# Antibody mutations against a YdhG-like protein

The target was a YdhG-like domain-containing protein from Micrococcales.

Target sequence: MAGKRSEGADETAVRAYLEQSPPPGQDRYALIRSAVHAQLPPSRVSERLSYKMPTFFVDAKVLLHVGLWEEHLAIYPVPESGTDAALTEDLEPYRKGKGTLHFRYADDWPVELINRIVAAHIARRS

Starting antibody Fv, numbered sequentially along each chain: VH: QVQLVQSGAEVKKPGSSVKVSCKASGGGFGRYLTGWVRQAPGQGLEWVGSVLPIFDIINYARKFQGRVTITADKSSNIAYMELTSLRFEDTAVYYCARIPEYDDDTDYYYDLDNKDVWGQGTTVTVSS VL: QSALTQPPSASGSPGQSVTISCTGTYNYIGKHNDVSWYQQHAGKVPKLMIFEDNKRPSGVPDRFSGSKSGNTASLTVSGLQAEDEADYYCSSEGRNFSPYVFGGGTKLTVL

A model of the two together, with the target as the first chain:
Amino acid sequence: MAGKRSEGADETAVRAYLEQSPPPGQDRYALIRSAVHAQLPPSRVSERLSYKMPTFFVDAKVLLHVGLWEEHLAIYPVPESGTDAALTEDLEPYRKGKGTLHFRYADDWPVELINRIVAAHIARRS
Amino acid sequence: QVQLVQSGAEVKKPGSSVKVSCKASGGGFGRYLTGWVRQAPGQGLEWVGSVLPIFDIINYARKFQGRVTITADKSSNIAYMELTSLRFEDTAVYYCARIPEYDDDTDYYYDLDNKDVWGQGTTVTVSS
Amino acid sequence: QSALTQPPSASGSPGQSVTISCTGTYNYIGKHNDVSWYQQHAGKVPKLMIFEDNKRPSGVPDRFSGSKSGNTASLTVSGLQAEDEADYYCSSEGRNFSPYVFGGGTKLTVL
């Protein structure tokens, strides 16, 4: 039987990951966290490490992963557009490879696009 | 049942390149980390790099940065490791391995009962 | 200079407990890096015995246990058996699956 995780251990692991990350990555992660909580009630959302990176869960299912790299923040996977018909095109400047979005710390943070990414991931899980 | 089958032994000259393949069977290839580990004769284990195909996450051990390229083909379930500018010290057995994911609280990705799986190894001999 | 230091050898008698240490330099072992342990019998492929510091894959007997304190991880083999004679490697993995390193290995002899 696999070991059970506790909520306190999950929070500690995410915090430890963030503390080792570049400060602009920490700031941008907090903005993603805010975007998630603006669109979902707290009782449905949890955070823990998955694939060794911070991961948001809705109703115990993966919403999205966030990797904090030396010069960029990555979001995994690229969301399906759903009802947001322009999303795929608007994401193209940030796509790297097949399933990854990269947001360089040197670039401006695209607040509204981030909200649309989160909304698209939520819509797929609902 | 999961198996990893590697390409055959290679004899190479210094300065040349080698590309080792690792074909996975049994499903889940895209969602598991495939690691590359080498072992020189009479020596210990050494990480070369890894790939997680679902997100195109690729990492190289610092020693190999600039000489190694790791790729994965999800349609054929084959991972590749290519090492260039070969030296005598690169003589080793090269293993691919599937390393289990460690998250047991989601029914989406993970099963802690998964065991590691190793390929049979590919002997690369660098000789002039 | 290795990033992870293990004793080159360890020994014990059947039924005893043996502990193998793995000590990291800065940033290789600590509360933020996961430690794994691998067993390798002569001429065989390695086998994962411990992951995430102290968790066992399915099929690994509970007489194998792992722990981590400060900059040191430990593998303890209790109830030592002849088949436990093998090389043992610690490994550290950081955030985003990088960097990965192995210790130099410990040859465990069962007397």

All structures and binding outcomes here were computed, and none was measured.

## CDR-L3 and the heavy-chain loops

The first design carried L:E93S/L:N96G (H: and L: mark the antibody's heavy and light chains, and target residues have no prefix). L:E93 had formed a salt bridge with K52, while L:N96 touched Y17 and W69 and hydrogen-bonded to Y17 and the K52 and L68 backbones. The predicted binding call was a loss against the starting antibody, which remained the template, the best design so far. Serine still hydrogen-bonded to K52, but glycine kept only the backbone bond to it. The missing charge or the missing asparagine side chain could explain the loss.

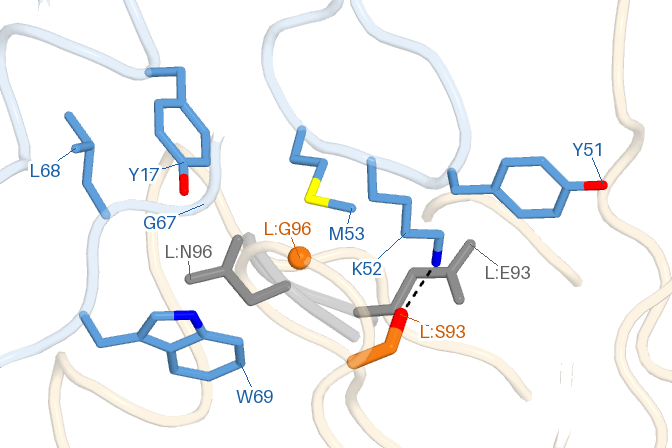
L:E93S/L:N96G near target Y17, K52, L68 and W69, with old side chains gray, new ones orange and target residues blue. Throughout, dashed lines are the polar contacts of just the one model drawn; a bond that most other predictions lack is treated as absent in the text.

H:I57M/H:D103E changed an isoleucine lying against W69 and Y76 and an aspartate that grazed R5, R48 and S50. According to the prediction, the antibody was about as good at holding the target as before, so the template stayed. Methionine traded W69 for M53, and the longer glutamate formed salt bridges with R5 and R48. Exposed salt bridges may add little because water competes for the charges.

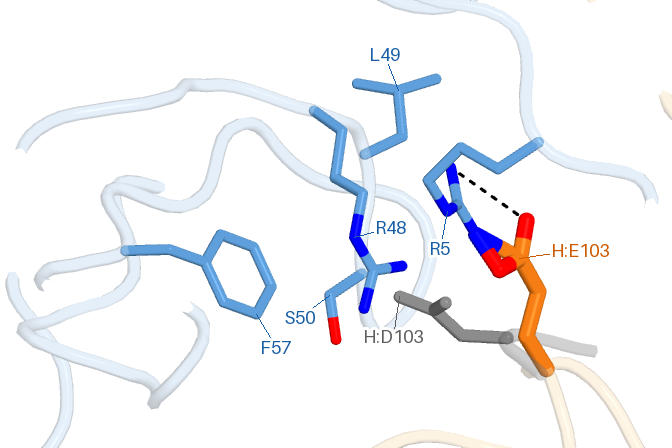
H:D103E beside target R5, R48 and S50.

In H:L52F/L:G94D, the original leucine had rested on Y51 and the glycine had brushed K52. Predicted binding deteriorated sharply versus the template. No reliable pose emerged, leaving the cause uncertain, though either larger side chain might have crowded the Y51–K52 loop.

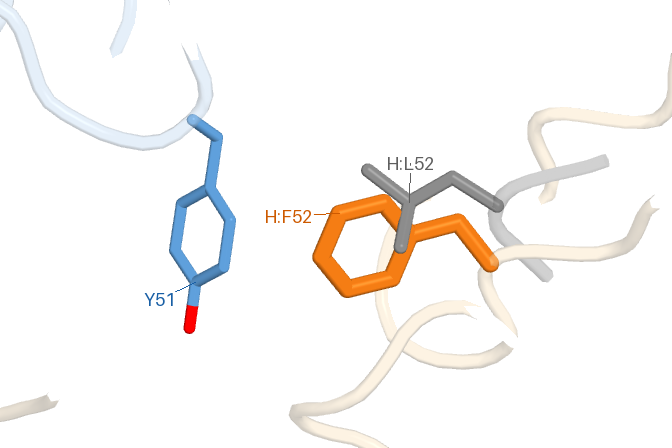
H:L52F beside target Y51.

H:D103K/H:L112P replaced the aspartate near R5, R48 and S50 and a leucine without lasting target contact. When binding was modelled, the result was a gain, and this design became the template. Lysine only skimmed S50 and Y51 and proline stayed off the target, but H:E101 gained a hydrogen bond to the Y51 backbone. Proline may have stiffened CDR-H3, or lysine may have offset that loop's many acidic residues; their contributions could not be separated.

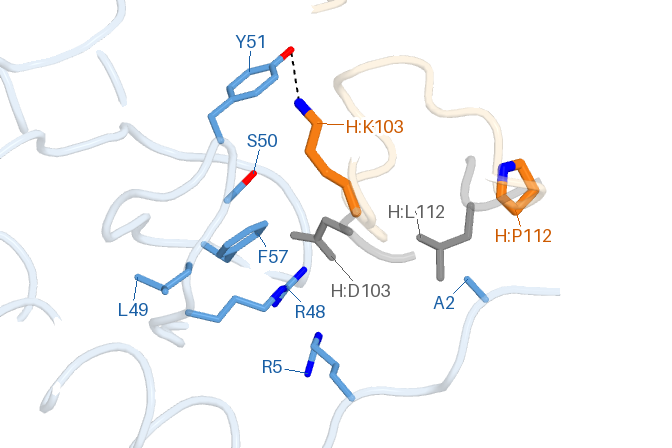
H:D103K/H:L112P with target R48, S50 and Y51.

## Along the A16–Q20 helix

Next came H:L52Y/L:R95L. H:L52 had contacted Y51, and L:R95 had lain along Y17, Q20 and S21, hydrogen-bonding to Y17, S21 and the L68 backbone. Binding dropped steeply, per the model, and the antibody could not be placed with confidence. Leucine cannot supply arginine's side-chain hydrogen bonds, and an aromatic ring at H:52 may again have been too bulky.

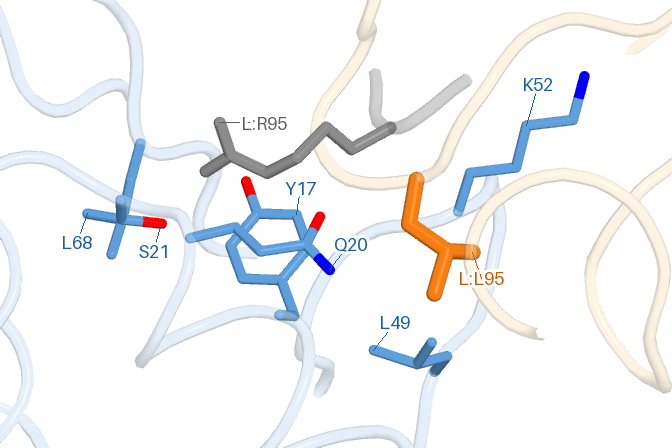
L:R95L near target Y17, Q20, S21 and L68.

H:I54Y/L:H32M altered an isoleucine just reaching G99 and a histidine resting on A16. The computed binding call was a large loss. Methionine spread across A16, Y17 and Q20, and tyrosine grazed P77 and G99, while H:F55 lost P77. The added bulk may have unsettled the neighboring phenylalanine.

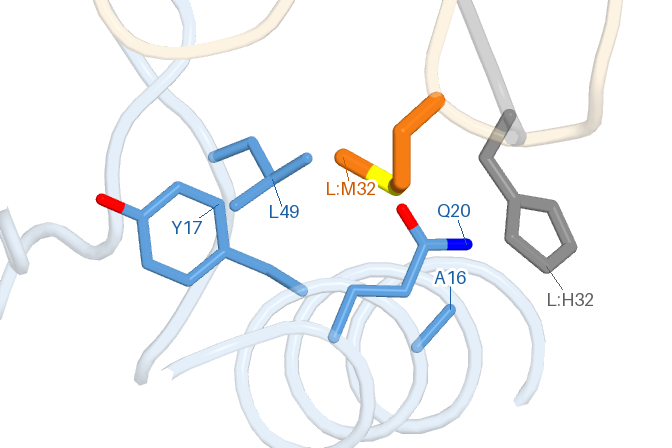
L:H32M beside target A16, Y17 and Q20.

L:R56E/L:N96V changed an arginine with no stable target contact and the asparagine bonded to Y17, K52 and L68. The prediction made the antibody worse at holding the target. The glutamate stayed off the target, while valine touched Y17, K52, M53 and W69 but lost the hydrogen bonds to Y17 and L68. Nonpolar contact was probably a poor substitute for the amide.

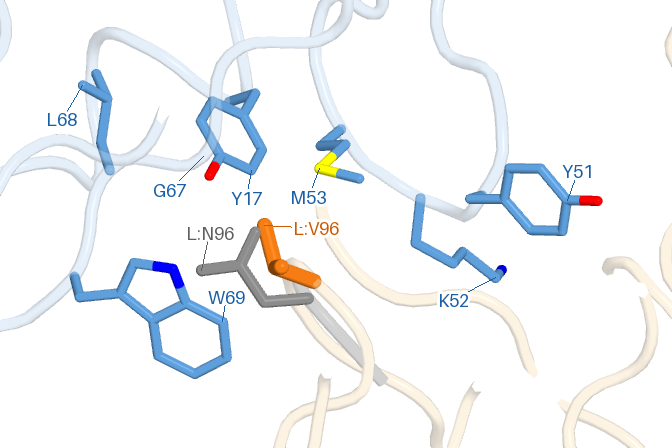
L:N96V among target Y17, K52, M53 and W69.

## Around Y51 and K52

In H:K103V/L:E52A, the lysine had been skimming S50 and Y51, and the glutamate formed a salt bridge with K52 in the template. Modelled binding deteriorated. Valine only brushed S50, alanine made no lasting contact, and H:E101 let go of Y51. Removing an acidic partner of K52 was a plausible cause.

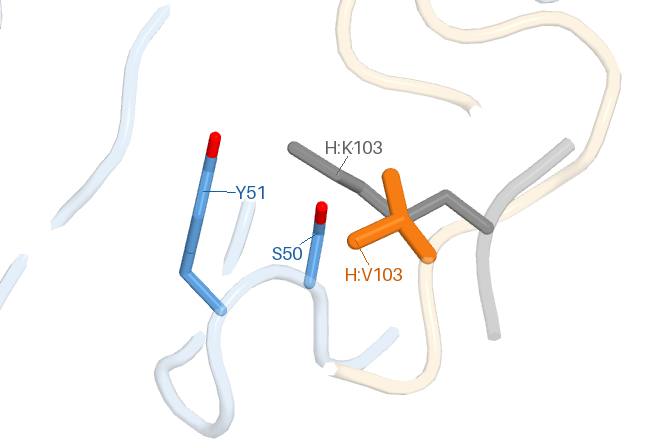
H:K103V near target S50 and Y51.

H:D56W/L:E52W replaced that same glutamate and an aspartate at the edge of the K96–G99 stretch. For this pair, the predicted result was a binding loss relative to the template. The heavy-chain tryptophan merely grazed T100, and the light-chain one K52. The large rings apparently found too little surface to make up for the lost salt bridge.

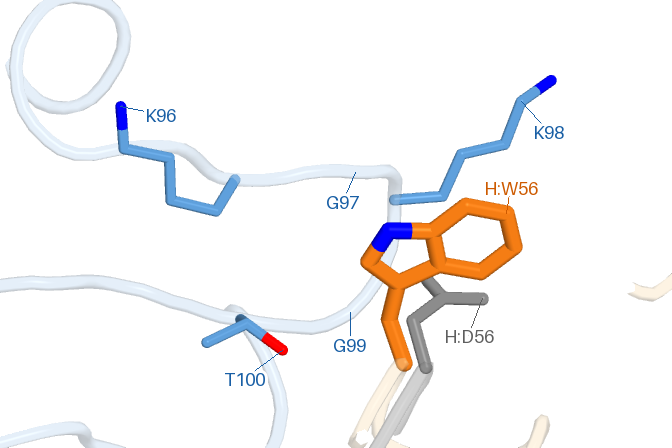
H:D56W beside target G97, K98, G99 and T100.

H:F55Y/H:D104S involved a phenylalanine nestled against Y51, H65, Y76 and P77, its backbone bonded to T100, and an aspartate paired with R48. Binding fell in the model. Tyrosine kept those contacts and added a hydrogen bond to H65, but serine lost R48 and H:I57 lost W69. Either the broken salt bridge or the cost of accommodating the hydroxyl could have outweighed the new bond.

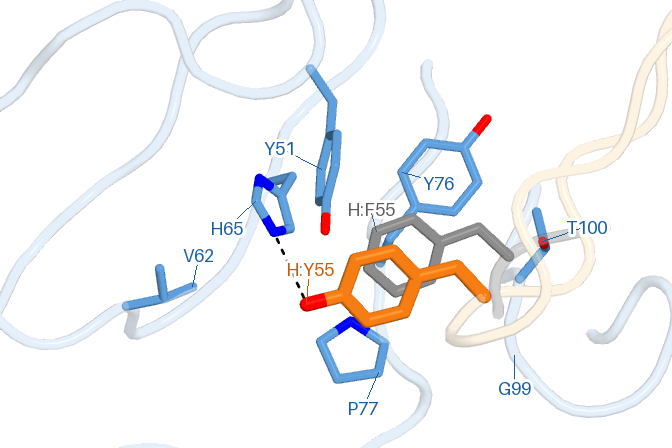
H:F55Y among target Y51, H65, Y76 and P77.

H:E101Q/L:N96I changed the glutamate that touched Y51 and bonded to its backbone, along with the asparagine linking Y17, K52 and L68. The binding call was a large predicted loss. The pose shifted, glutamine had no persistent contact, and isoleucine kept only W69. Disturbing both sides of the Y51–K52 loop probably loosened the fit.

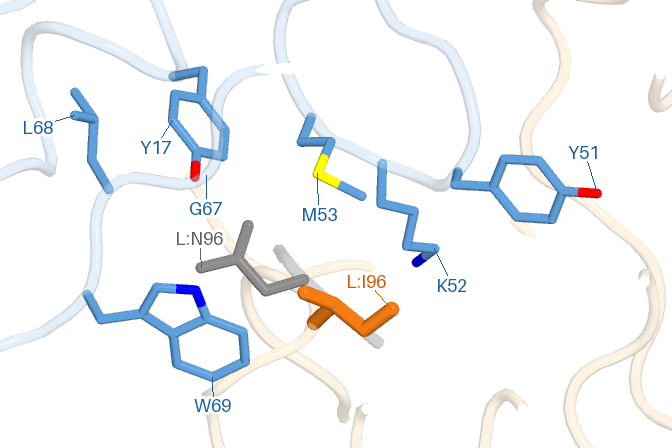
L:N96I near target Y17, K52 and W69.

H:K103D/L:R95I restored the starting aspartate in place of the lysine near S50 and Y51, and replaced the arginine spanning Y17, Q20, S21 and L68. According to the prediction, the antibody held the target less well. H:D103 gained a salt bridge with R48 as H:D104 lost its own, and isoleucine touched only Y17. The loss of arginine's reach and hydrogen bonds was a likely contributor.

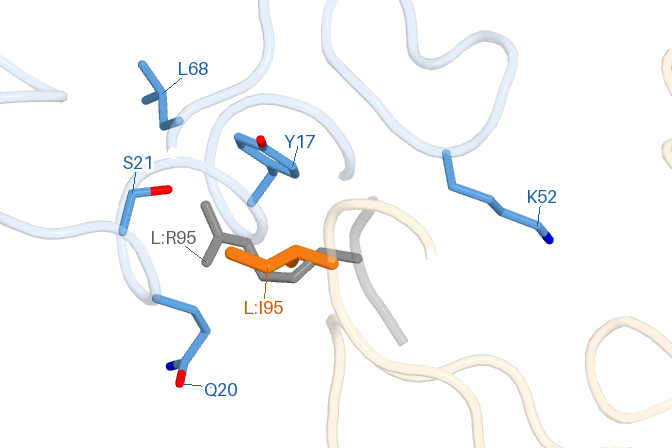
L:R95I near target Y17, Q20 and S21.

H:E101D/H:D107S shortened the glutamate at Y51 and removed an aspartate lightly touching V62. Computed binding declined versus the template. H:D101 only brushed K52 and serine only brushed R48, while H:D104 lost its salt bridge. Aspartate kept the charge at H:101 but may have lacked the length.

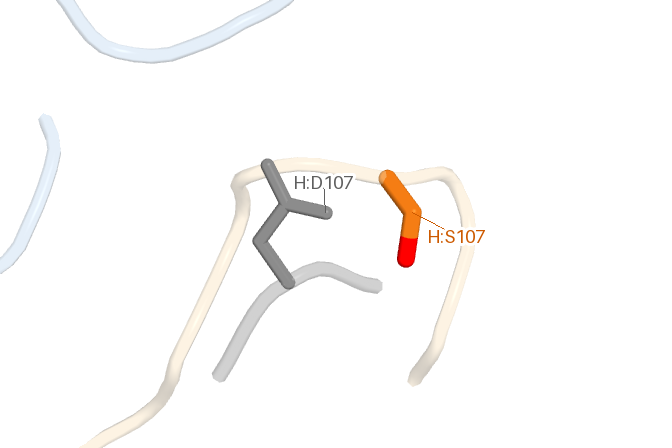
H:D107S, with the old binder overlaid on the new pose and no target residue near enough to draw.

## Aromatic and acidic contacts across the loops

H:F55H/H:P112G replaced the phenylalanine among Y51, H65, Y76 and P77 and the proline that made no stable contact. When binding was modelled, the result was a large loss. Histidine retained only H65, and glycine stayed off the target. The smaller, polar ring probably suited this aromatic patch poorly, and glycine may also have loosened CDR-H3.

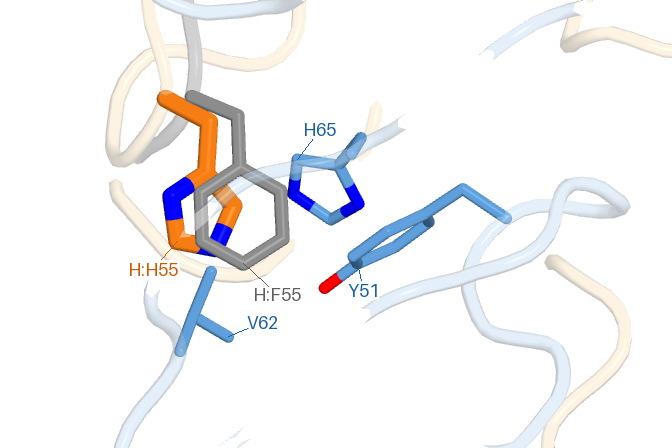
H:F55H near target Y51, V62 and H65, with the old binder overlaid on the new pose.

H:D56V/L:E93Y changed the aspartate bordering K96–G99 and a glutamate salt-bridged to K52. Binding dropped heavily, per the model. Valine lost touch with the target, and tyrosine lay against K52 without a charge to pair with it. Both mutations removed an acid near target lysines, which may explain the drop.

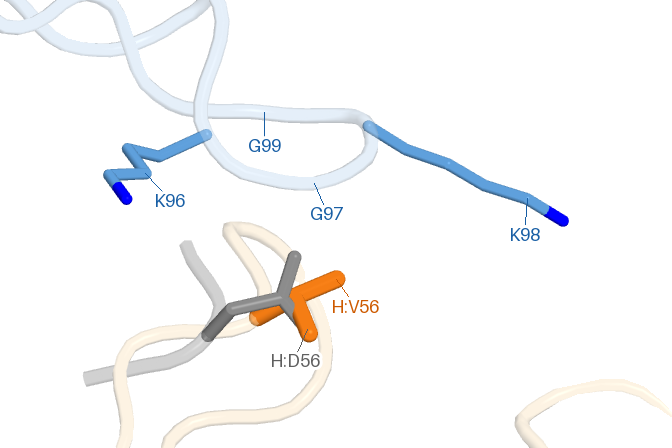
H:D56V near target K96, G97, K98 and G99.

In H:Y102D/L:F97V, the tyrosine had touched G3 and bonded to its backbone, and the phenylalanine had rested on Y51 and K52. The predicted binding call was essentially no change, and the template was kept. Aspartate made no lasting contact and valine touched only Y51, suggesting that neither original ring was essential.

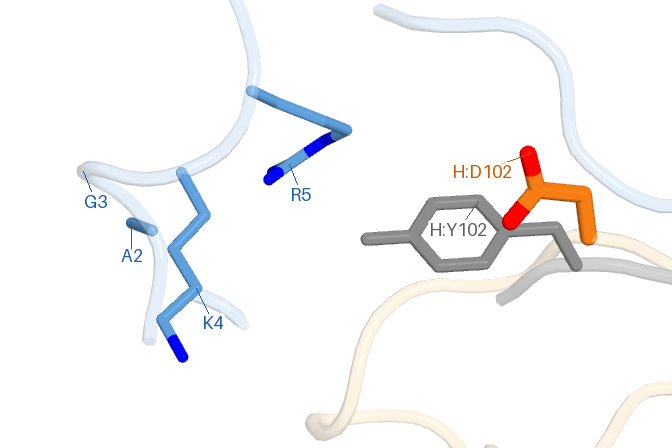
H:Y102D near target G3, K4 and R5.

H:Y109F/L:F97L altered that same phenylalanine at Y51 and K52 and a tyrosine with no persistent target contact in the template. According to the prediction, the antibody became better at holding the target, and both mutations were kept. Leucine retained Y51 and K52, H:F109 stayed off the target, and L:H32 gained Q20. H:E101 lost its bond to the Y51 backbone, so that bond was evidently dispensable. Leucine may have fitted more comfortably, but the contacts did not clearly explain the gain or assign it to either mutation.

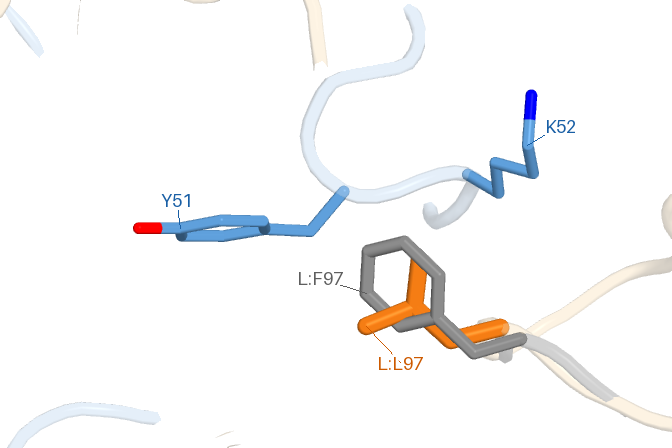
L:F97L beside target Y51 and K52.

## What the target wanted

The best design overall carried H:D103K/H:Y109F/H:L112P/L:F97L. It was predicted to bind far better than the starting antibody, with a confidently modelled interface.

Final sequence: VH: QVQLVQSGAEVKKPGSSVKVSCKASGGGFGRYLTGWVRQAPGQGLEWVGSVLPIFDIINYARKFQGRVTITADKSSNIAYMELTSLRFEDTAVYYCARIPEYKDDTDYFYDPDNKDVWGQGTTVTVSS VL: QSALTQPPSASGSPGQSVTISCTGTYNYIGKHNDVSWYQQHAGKVPKLMIFEDNKRPSGVPDRFSGSKSGNTASLTVSGLQAEDEADYYCSSEGRNLSPYVFGGGTKLTVL

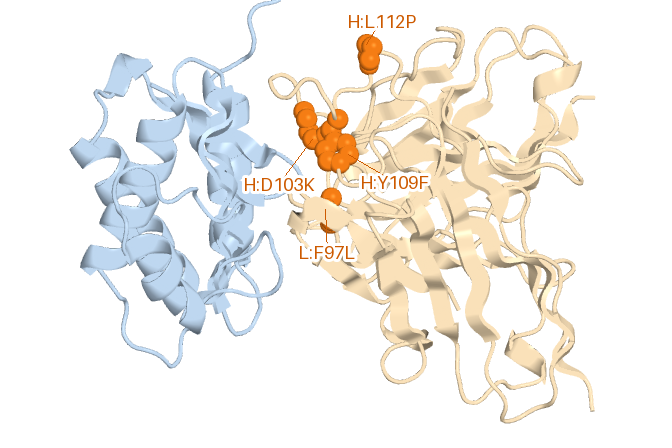
The final complex, with the target pale blue, the antibody pale orange and side chains differing from the start as orange spheres.

Because mutations came in pairs, preferences at single positions remained inferences. The predictions favored nonpolar side chains around Y51, Y76 and W69: phenylalanine at H:55, leucine at H:52 and L:97, and isoleucine or methionine at H:57. They also favored acids around K52. H:E101 and L:D34 formed salt bridges with it in the final model, and every design that replaced H:E101, L:E52 or L:E93 fared worse.

Near Y17 and L68, the predictions favored the hydrogen-bonding side chains of L:R95 and L:N96, with L:H32 against A16 and Q20. In CDR-H3, they favored H:K103 with H:P112, and H:F109 alongside L:L97, although those heavy-chain residues made little or no direct contact.

The changes to avoid, by these predictions, were aromatic rings at H:52, extra bulk at H:54, histidine at H:55, nonpolar replacements at H:56, L:95 or L:96, and removal of acidic partners of K52.